Client: What surface of the target, the tRNA-intron lyase of Nosema bombycis, does this antibody Fv cover?

Target: MVSLKSYAESLGFFVSDGFKYGVDLLLYTDHPSKVHSKYALLLDRNQSFFEIVAIQRVCCSVNKRLIFVKENEGKYEFYWIRRSINLNKKWDE

Starting design: VH: QVQLVESGAEVKKPGSSVKVSCKASGGTFSRLGFSWVRQAPGQGPEWMGGITPIFGTTKYAPKFQGRVTITADDFAGTVYMELSSLRSEDTAMYYCAKLPDFFFDLTPDVWGKGTTVTVSS VL: QSVLTQPPSVSAAPGQKVTISCSGSSSNIGGNFVSWYQQLPGTAPKLLIYDNNYRPSGIPDRFSGSKSGTSATLGITGLQTGDEADYYCGTEDFSGSDYYVFGGGTKLTVL

Modelled complex:
């Protein structure tokens, strides 16, 4: 099993750690000196709903797509978490 | 830097099919994503579908599901769109466009000049 | 009928400012990133704004974008006669399978 960082690099992304956003990795579609990161990858660690909502709010505030990553049978599965549907459309939000 | 060139204009009869090609250059074809967008005279653009060849994934707009097939030939550096069961309302300019990346972004960012498909009896 | 609603036309004099609105829903603008396109007569659409408020290289800063809730806005300041064009918003929709949608368009006239 290759690391998530190595896998993302093999797809052609530039990669940095995502610590300041509460995620595992940041992906860049070009060199980080030229562009902002576009995707924030969060590995599945059985996070609570509220943890994921908090991370999503941070990612949304800085225009990053939050991608939830599951490891299944030696392969990575990627899921884009979108704010309005994932928040159960609570209108007090 | 990526350039996209669609095949020539076509005139078709109702009930037939059309297959439009789009030659891509100036990048690594297997790492690009592509979409097809049409625009009828006097109307706004209408996204038809897209393809990411590296993952072998296609997506289609609900309106075109079942009538449109998008394919890619990595060897030829070419993307195709085939639209079947043509009607007069399919008369439009057809554009190919690239996506910003091959992951989770369907935004058409670089567009070809387009090609006309006319459907008349 | 477009999933994304734009005013059919707007107009203003050279040097002035206009805004163009784009209204959608929680399954498109509300949950996704918005782009804006300029289409000059006889040409293909051109990307002006992506990811809500970023400009591609070569787009002057008098073009700006913003998003709030299920609505997005394109702002154009210092209007020039060359800005006379059709303008479209675009975003993904995920009410079913993911696909891309455009607004119906806004014709900008510079008087």
């Amino acid at each position: 099993m290759v690391s998530l960082k190595s896998y993302a690099e093999s797809l052609g992304f530039f990669v940095s750690d995502g610590f300041k956003y509460g995620v595992d990795l940041l992906l860049y579609t070009d060199h980080p000196s030229k562009v902002h990161s576009k995707y924030a990858l969060l590995l599945d660690r059985n996070q609570s709903f509220f943890e994921i909502v908090a991370i999503q709010r941070v990612c949304c505030s800085v225009n990053k797509r939050l991608i939830f990553v599951k490891e299944n049978e030696g392969k990575y599965e990627f899921y884009w978490i979108r704010r309005s549907i994932n928040l159960n459309k609570k209108w007090d939000e | 830097q990526v350039q996209l060139v669609e095949s020539g204009a076509e005139v078709k009869k109702p009930g037939s099919s059309v297959k439009v090609s789009c030659k891509a250059s100036g990048g690594t074809f297997s790492r690009l994503g592509f979409s097809w967008v049409r625009q009828a005279p006097g109307q706004g653009p209408e996204w038809m579908g897209g393809i990411t060849p590296i993952f072998g994934t296609t997506k289609y707009a609900p309106k075109f599901q079942g009538r449109v097939t998008i394919t890619a030939d990595d060897f030829a550096g070419t993307v195709y769109m085939e639209l079947s069961s043509l009607r007069s309302e399919d008369t439009a300019m057809y554009y190919c466009a690239k996506l910003p990346d091959f992951f989770f972004d369907l935004t058409p960012d670089v567009w070809g000049k387009g090609t006309t498909v006319t459907v008349s009896s | 009928q477009s999933v994304l609603t734009q005013p059919p036309s707007v107009s203003a004099a050279p040097g002035q400012k206009v805004t163009i609105s784009c209204s959608g829903s929680s399954s498109n603008i509300g949950g996704n990133f918005v782009s804006w396109y300029q289409q000059l007569p006889g040409t293909a659409p051109k990307l002006l704004i992506y990811d809500n408020n970023y400009r591609p290289s070569g787009i002057p800063d008098r073009f700006s974008g913003s998003k709030s809730g299920t609505s997005a806005t394109l702002g154009i300041t210092g209007l020039q006669t060359g800005d006379e064009a059709d303008y479209y918003c675009g975003t993904e929709d995920f009410s079913g399978s993911d696909y891309y949608v455009f607004g119906g368009g806004t014709k900008l006239t510079v008087l």

Consultant: It covers a hydrophobic patch formed by L11, F13, Y39, I67, F78 and W80, bordered by positively charged K38, R65 and R82. All structures and outcomes here are computed, not measured. Numbering is sequential along each chain. Binder residues carry VH or VL, and the rest are the target's. The template is the best design so far.

Client: Evaluate the effect on affinity of VH F102I with VL N32R, F33Y and D98I.

Consultant: Predicted affinity falls sharply. In the template, VH F102 in CDR-H3 rests on L11 and F13. In CDR-L1, VL F33 covers N63, K64, R65 and W80, and VL N32 grazes R82, which pairs with VL D98 in CDR-L3. No reliable pose emerges, but removing an acid and adding an arginine near R82 may cause repulsion.

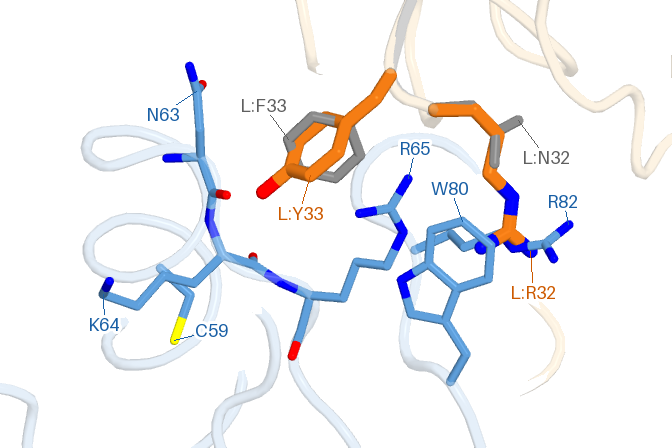
VL F33Y and N32R overlaid on the template's pose near R65, W80 and R82, with old side chains gray, new ones orange and target residues blue. In every panel, a dashed line is a polar contact in that particular model; a bond that most other predictions lack is treated as absent in the text.

Client: What is the expected affinity change for VH F104G with VL Y99Q?

Consultant: A large decrease, with no dependable pose. VH F104 lies against Y39, I67, F78 and W80, and glycine would presumably leave a hole there. VL Y99 in CDR-L3 has no stable contact to lose.

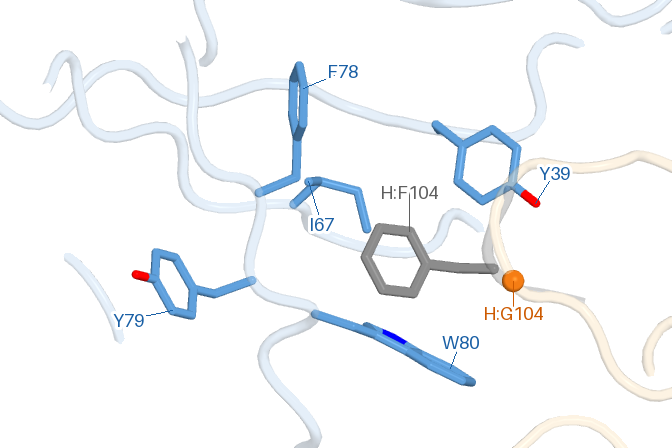
VH F104G on the template's pose, with Y39, I67, F78 and W80.

Client: Any binding penalty from VL S26Y and D51E?

Consultant: Yes, a heavy predicted penalty. VL S26 in CDR-L1 makes a backbone hydrogen bond to S84, and VL D51 in CDR-L2 forms a salt bridge with R65. Glutamate keeps the charge but may reach too far; the new pose is too uncertain to tell.

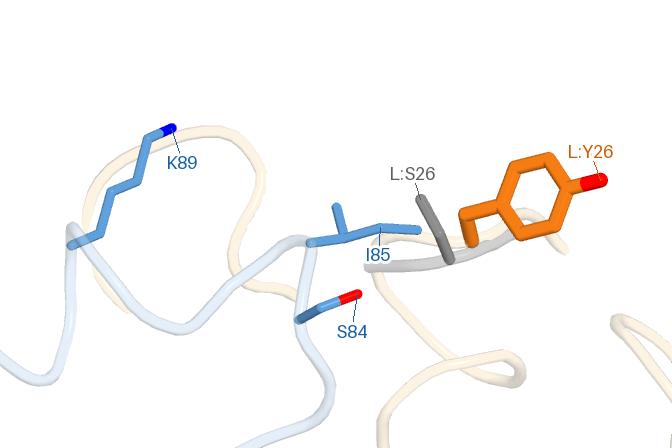
VL S26Y beside S84, I85 and K89.

Client: Evaluate VH D101V with VL N52Y.

Consultant: Modelled affinity drops steeply, and the pose is unresolved. VH D101 in CDR-H3 pairs with K38 and hydrogen-bonds to Y39, neither of which a valine side chain can do. Tyrosine may also be too bulky to preserve the hydrogen bond from VL N52 to N63.

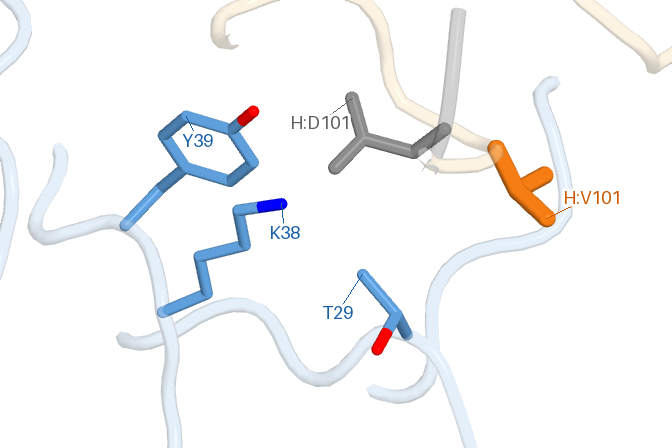
VH D101V on the template's pose, with T29, K38 and Y39.

Client: What change is expected from VH D101A and D105R with VL N32D and F94R?

Consultant: A large decrease. The CDR-H3 acids that pair with K38 and R65 disappear, and arginine replaces the VL F94 ring lying against R82. Charge repulsion is plausible, though there is no trustworthy pose to show it.

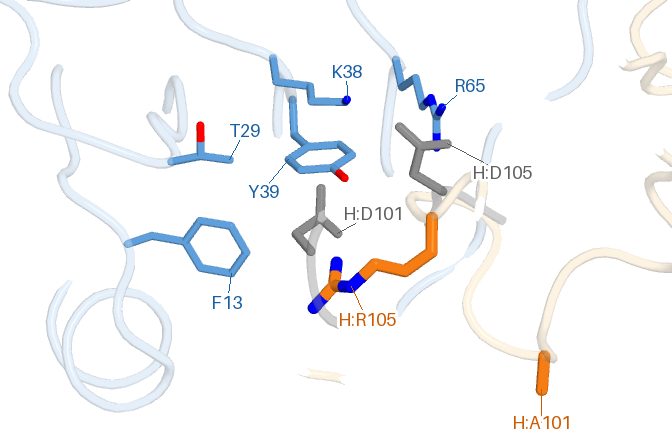
VH D105R and D101A near K38, Y39 and R65.

Client: Any penalty from VH D101L and F104M with VL N53L and F94K?

Consultant: Yes, a large one is predicted. These swaps remove a salt bridge to K38, a ring on the hydrophobic patch, a hydrogen bond to N63 and a ring against R82. No clear pose results, and no single swap can be blamed.

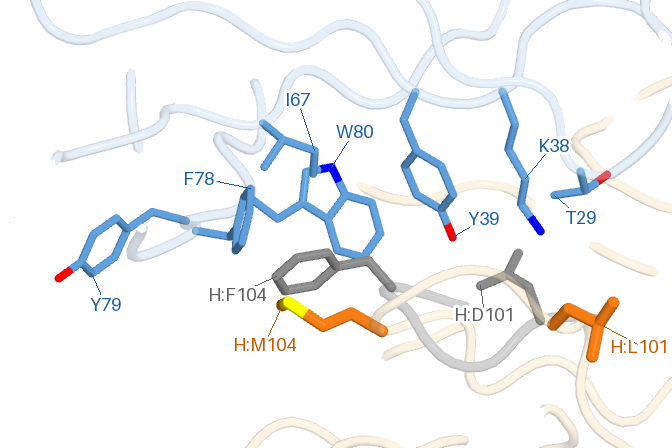
VH F104M and D101L on the template's pose, with K38, Y39, F78 and W80.

Client: Evaluate VH I54T with VL F33Y.

Consultant: Computed affinity decreases greatly, leaving no credible pose. VH I54 in CDR-H2 only brushes L11, whereas VL F33 sits against R65 and W80. An added hydroxyl may fit poorly there, although neither design containing it tests it alone.

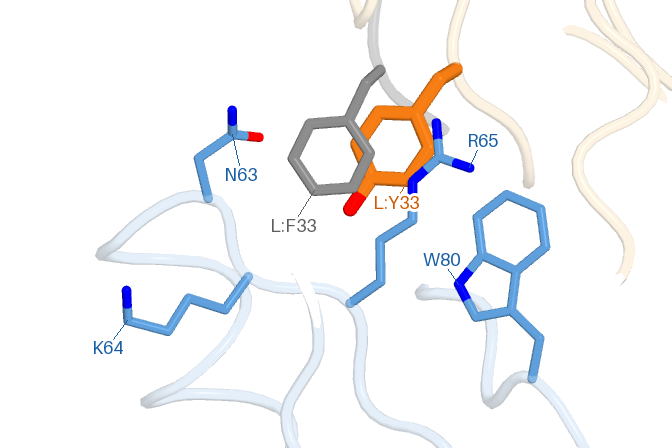
VL F33Y with N63, K64, R65 and W80.

Client: What is the expected change for VH L99R with VL G30E?

Consultant: An increase, so this becomes the template. VH position 99 in CDR-H3 makes no lasting contact before or after. VL E30 in CDR-L1 skims R83 as well as S84, perhaps adding charge attraction. Elsewhere, VH D105 gains a backbone hydrogen bond to Y39, while VH F104 loses one to R65 and VH R31 leaves L11. These contacts do not clearly explain the gain.

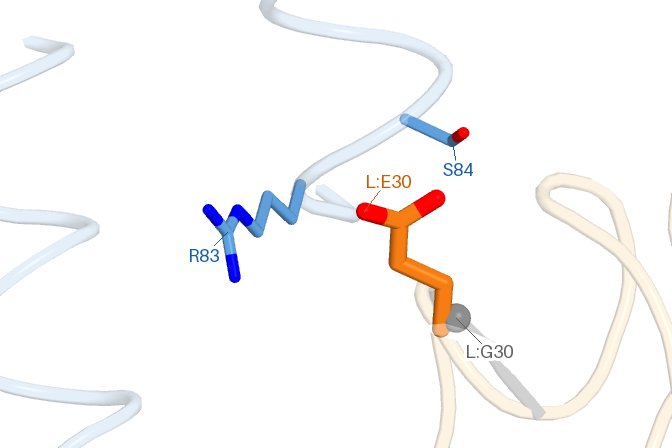
VL G30E beside R83 and S84.

Client: Any penalty from VH F104W with VL F33H, E92D and F94W?

Consultant: Yes, a severe modelled penalty, with no settled pose. All four positions touch W80 or R82 in the template. The tryptophans may crowd this surface, histidine is less hydrophobic, and aspartate may fall short of R82.

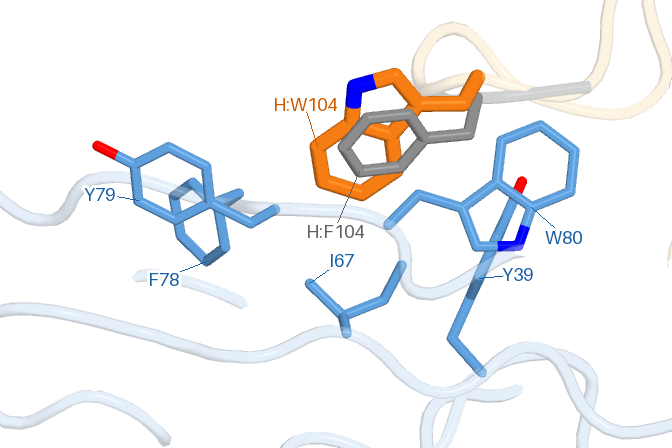
VH F104W with Y39, I67, F78 and W80.

Client: Evaluate VH P100Y with VL E92D.

Consultant: Predicted affinity falls a long way. VH Y100 in CDR-H3 gains packing and a backbone hydrogen bond with K38, which proline only grazes. But shortening VL E92 in CDR-L3 forfeits its R82 salt bridge and W80 contact, which probably outweighs that gain.

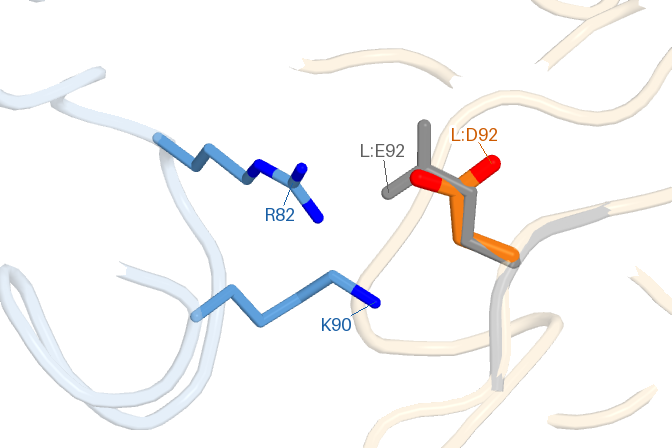
VL E92D near R82 and K90, with the template overlaid on the new pose.

Client: What change is expected from VH F104Y and D105L?

Consultant: A large decrease. VH Y104 leaves the hydrophobic patch for K38 and R65, possibly because its hydroxyl prefers polar surroundings. VH L105 loses the aspartate's salt bridges to those same residues and finds no stable replacement.

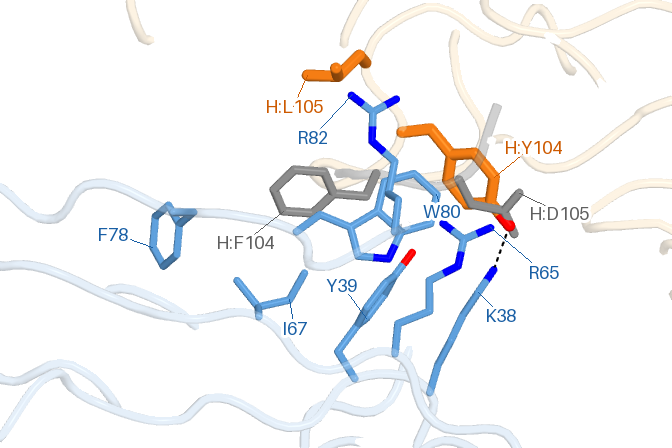
VH F104Y and D105L with K38, Y39, R65 and F78.

Client: Any penalty from VH F102I with VL N32G?

Consultant: None; it's a predicted bonus, and this is the new template. VH I102 keeps L11, gives up F13 and gains a backbone hydrogen bond to W91. VL G32 loses the asparagine's hydrogen bond to R82. VL E92 also lets go of R82 and W80, so those contacts appear dispensable here, as VL F94 reaches W80 and VH F55 meets L11. Smaller side chains may let the loops settle differently.

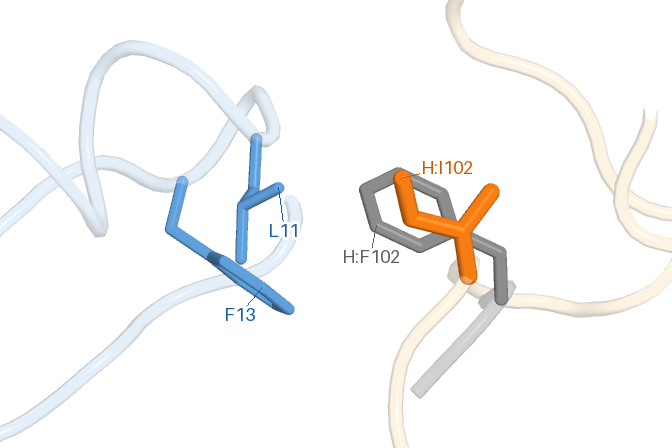
VH F102I beside L11 and F13.

Client: Evaluate VH D101F with VL D51N.

Consultant: Computed affinity drops sharply, and the pose shifts. VH F101 lies on L11, abandoning the aspartate's bonds to K38 and Y39. VL N51 trades the R65 salt bridge for hydrogen bonds. Losing both charges probably weakens the hold on the basic border.

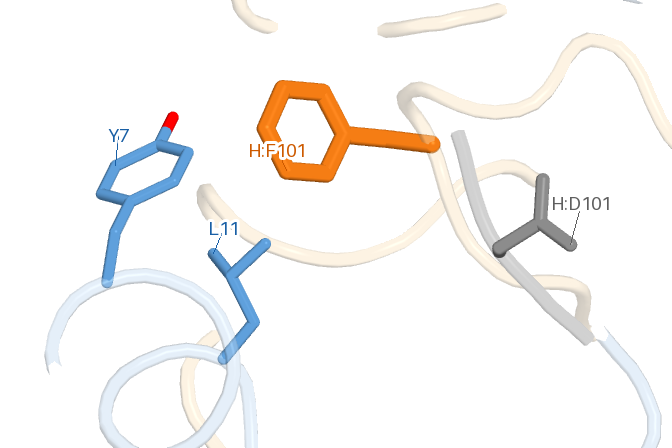
VH D101F near Y7 and L11, with the template overlaid on the new pose.

Client: What is the expected change for VH F55Y and P100Y with VL S95G and Y99Q?

Consultant: An increase, and all four swaps enter the template. VH Y55 in CDR-H2 keeps L11 and W91 and adds E93, while VH Y100 turns a glancing touch on T29 into packing. Neither CDR-L3 position holds the target before or after. VH T57 also bonds to the E93 backbone and VH F104 reaches K89, so wider coverage of the target's tail may help. VH P100Y and VL Y99Q are tolerated here, which casts suspicion on their earlier partners.

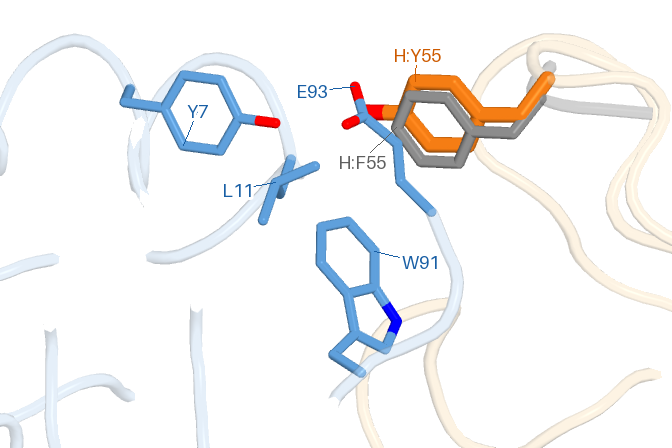
VH F55Y with L11, W91 and E93.

Client: Any penalty from VH D101Q and F103Y?

Consultant: Yes, a large predicted penalty. VH Q101 loses the bonds to K38 and Y39. VH Y103, also in CDR-H3, keeps L11, F78 and W91 but loses F13, Y39 and I67, perhaps because its hydroxyl resists burial. The pose moves, and VH Y55 comes away from the target.

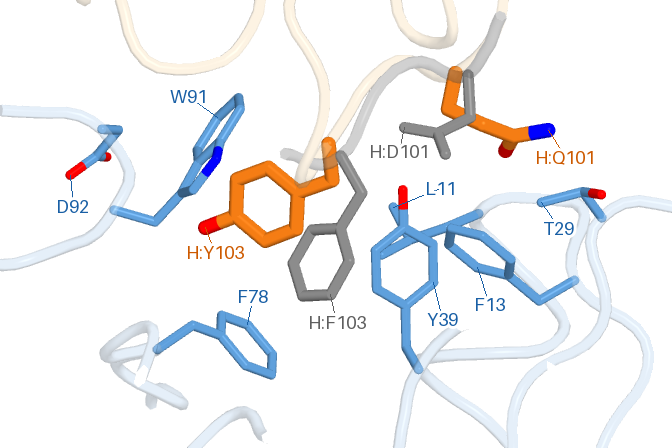
VH F103Y and D101Q with L11, F13, Y39, F78 and W91.

Client: Which design is best overall?

Consultant: The one carrying VH F55Y, L99R, P100Y and F102I with VL G30E, N32G, S95G and Y99Q. It is predicted to bind far better than the start, with a confidently modelled interface.

Final design: VH: QVQLVESGAEVKKPGSSVKVSCKASGGTFSRLGFSWVRQAPGQGPEWMGGITPIYGTTKYAPKFQGRVTITADDFAGTVYMELSSLRSEDTAMYYCAKRYDIFFDLTPDVWGKGTTVTVSS VL: QSVLTQPPSVSAAPGQKVTISCSGSSSNIEGGFVSWYQQLPGTAPKLLIYDNNYRPSGIPDRFSGSKSGTSATLGITGLQTGDEADYYCGTEDFGGSDQYVFGGGTKLTVL

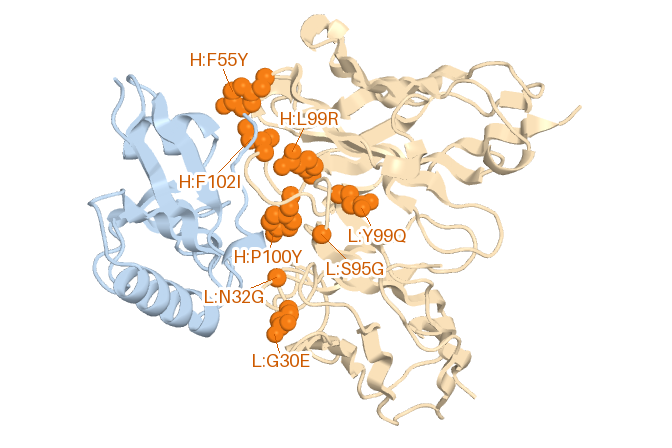
The final complex, with the target pale blue, the binder pale orange and side chains that differ from the start as orange spheres.

Client: What does this target want from a binder?

Consultant: The predictions favor phenylalanines at VH 103 and 104 on the hydrophobic patch, with aspartates at VH 101, VH 105 and VL 51 facing K38 and R65. Around that core, they favor VL F33 and VL F94 against W80, asparagines at VL 52 and 53 bonding to N63, and VH Y55, VH Y100 and VH I102 covering L11, T29 and the tail.

They disfavor neutralizing or reversing the core acids, and resizing or adding hydroxyls to the central rings. Because swaps always come in groups, each preference is an inference, but every predicted gain keeps the aromatic and acidic core and adjusts its surroundings.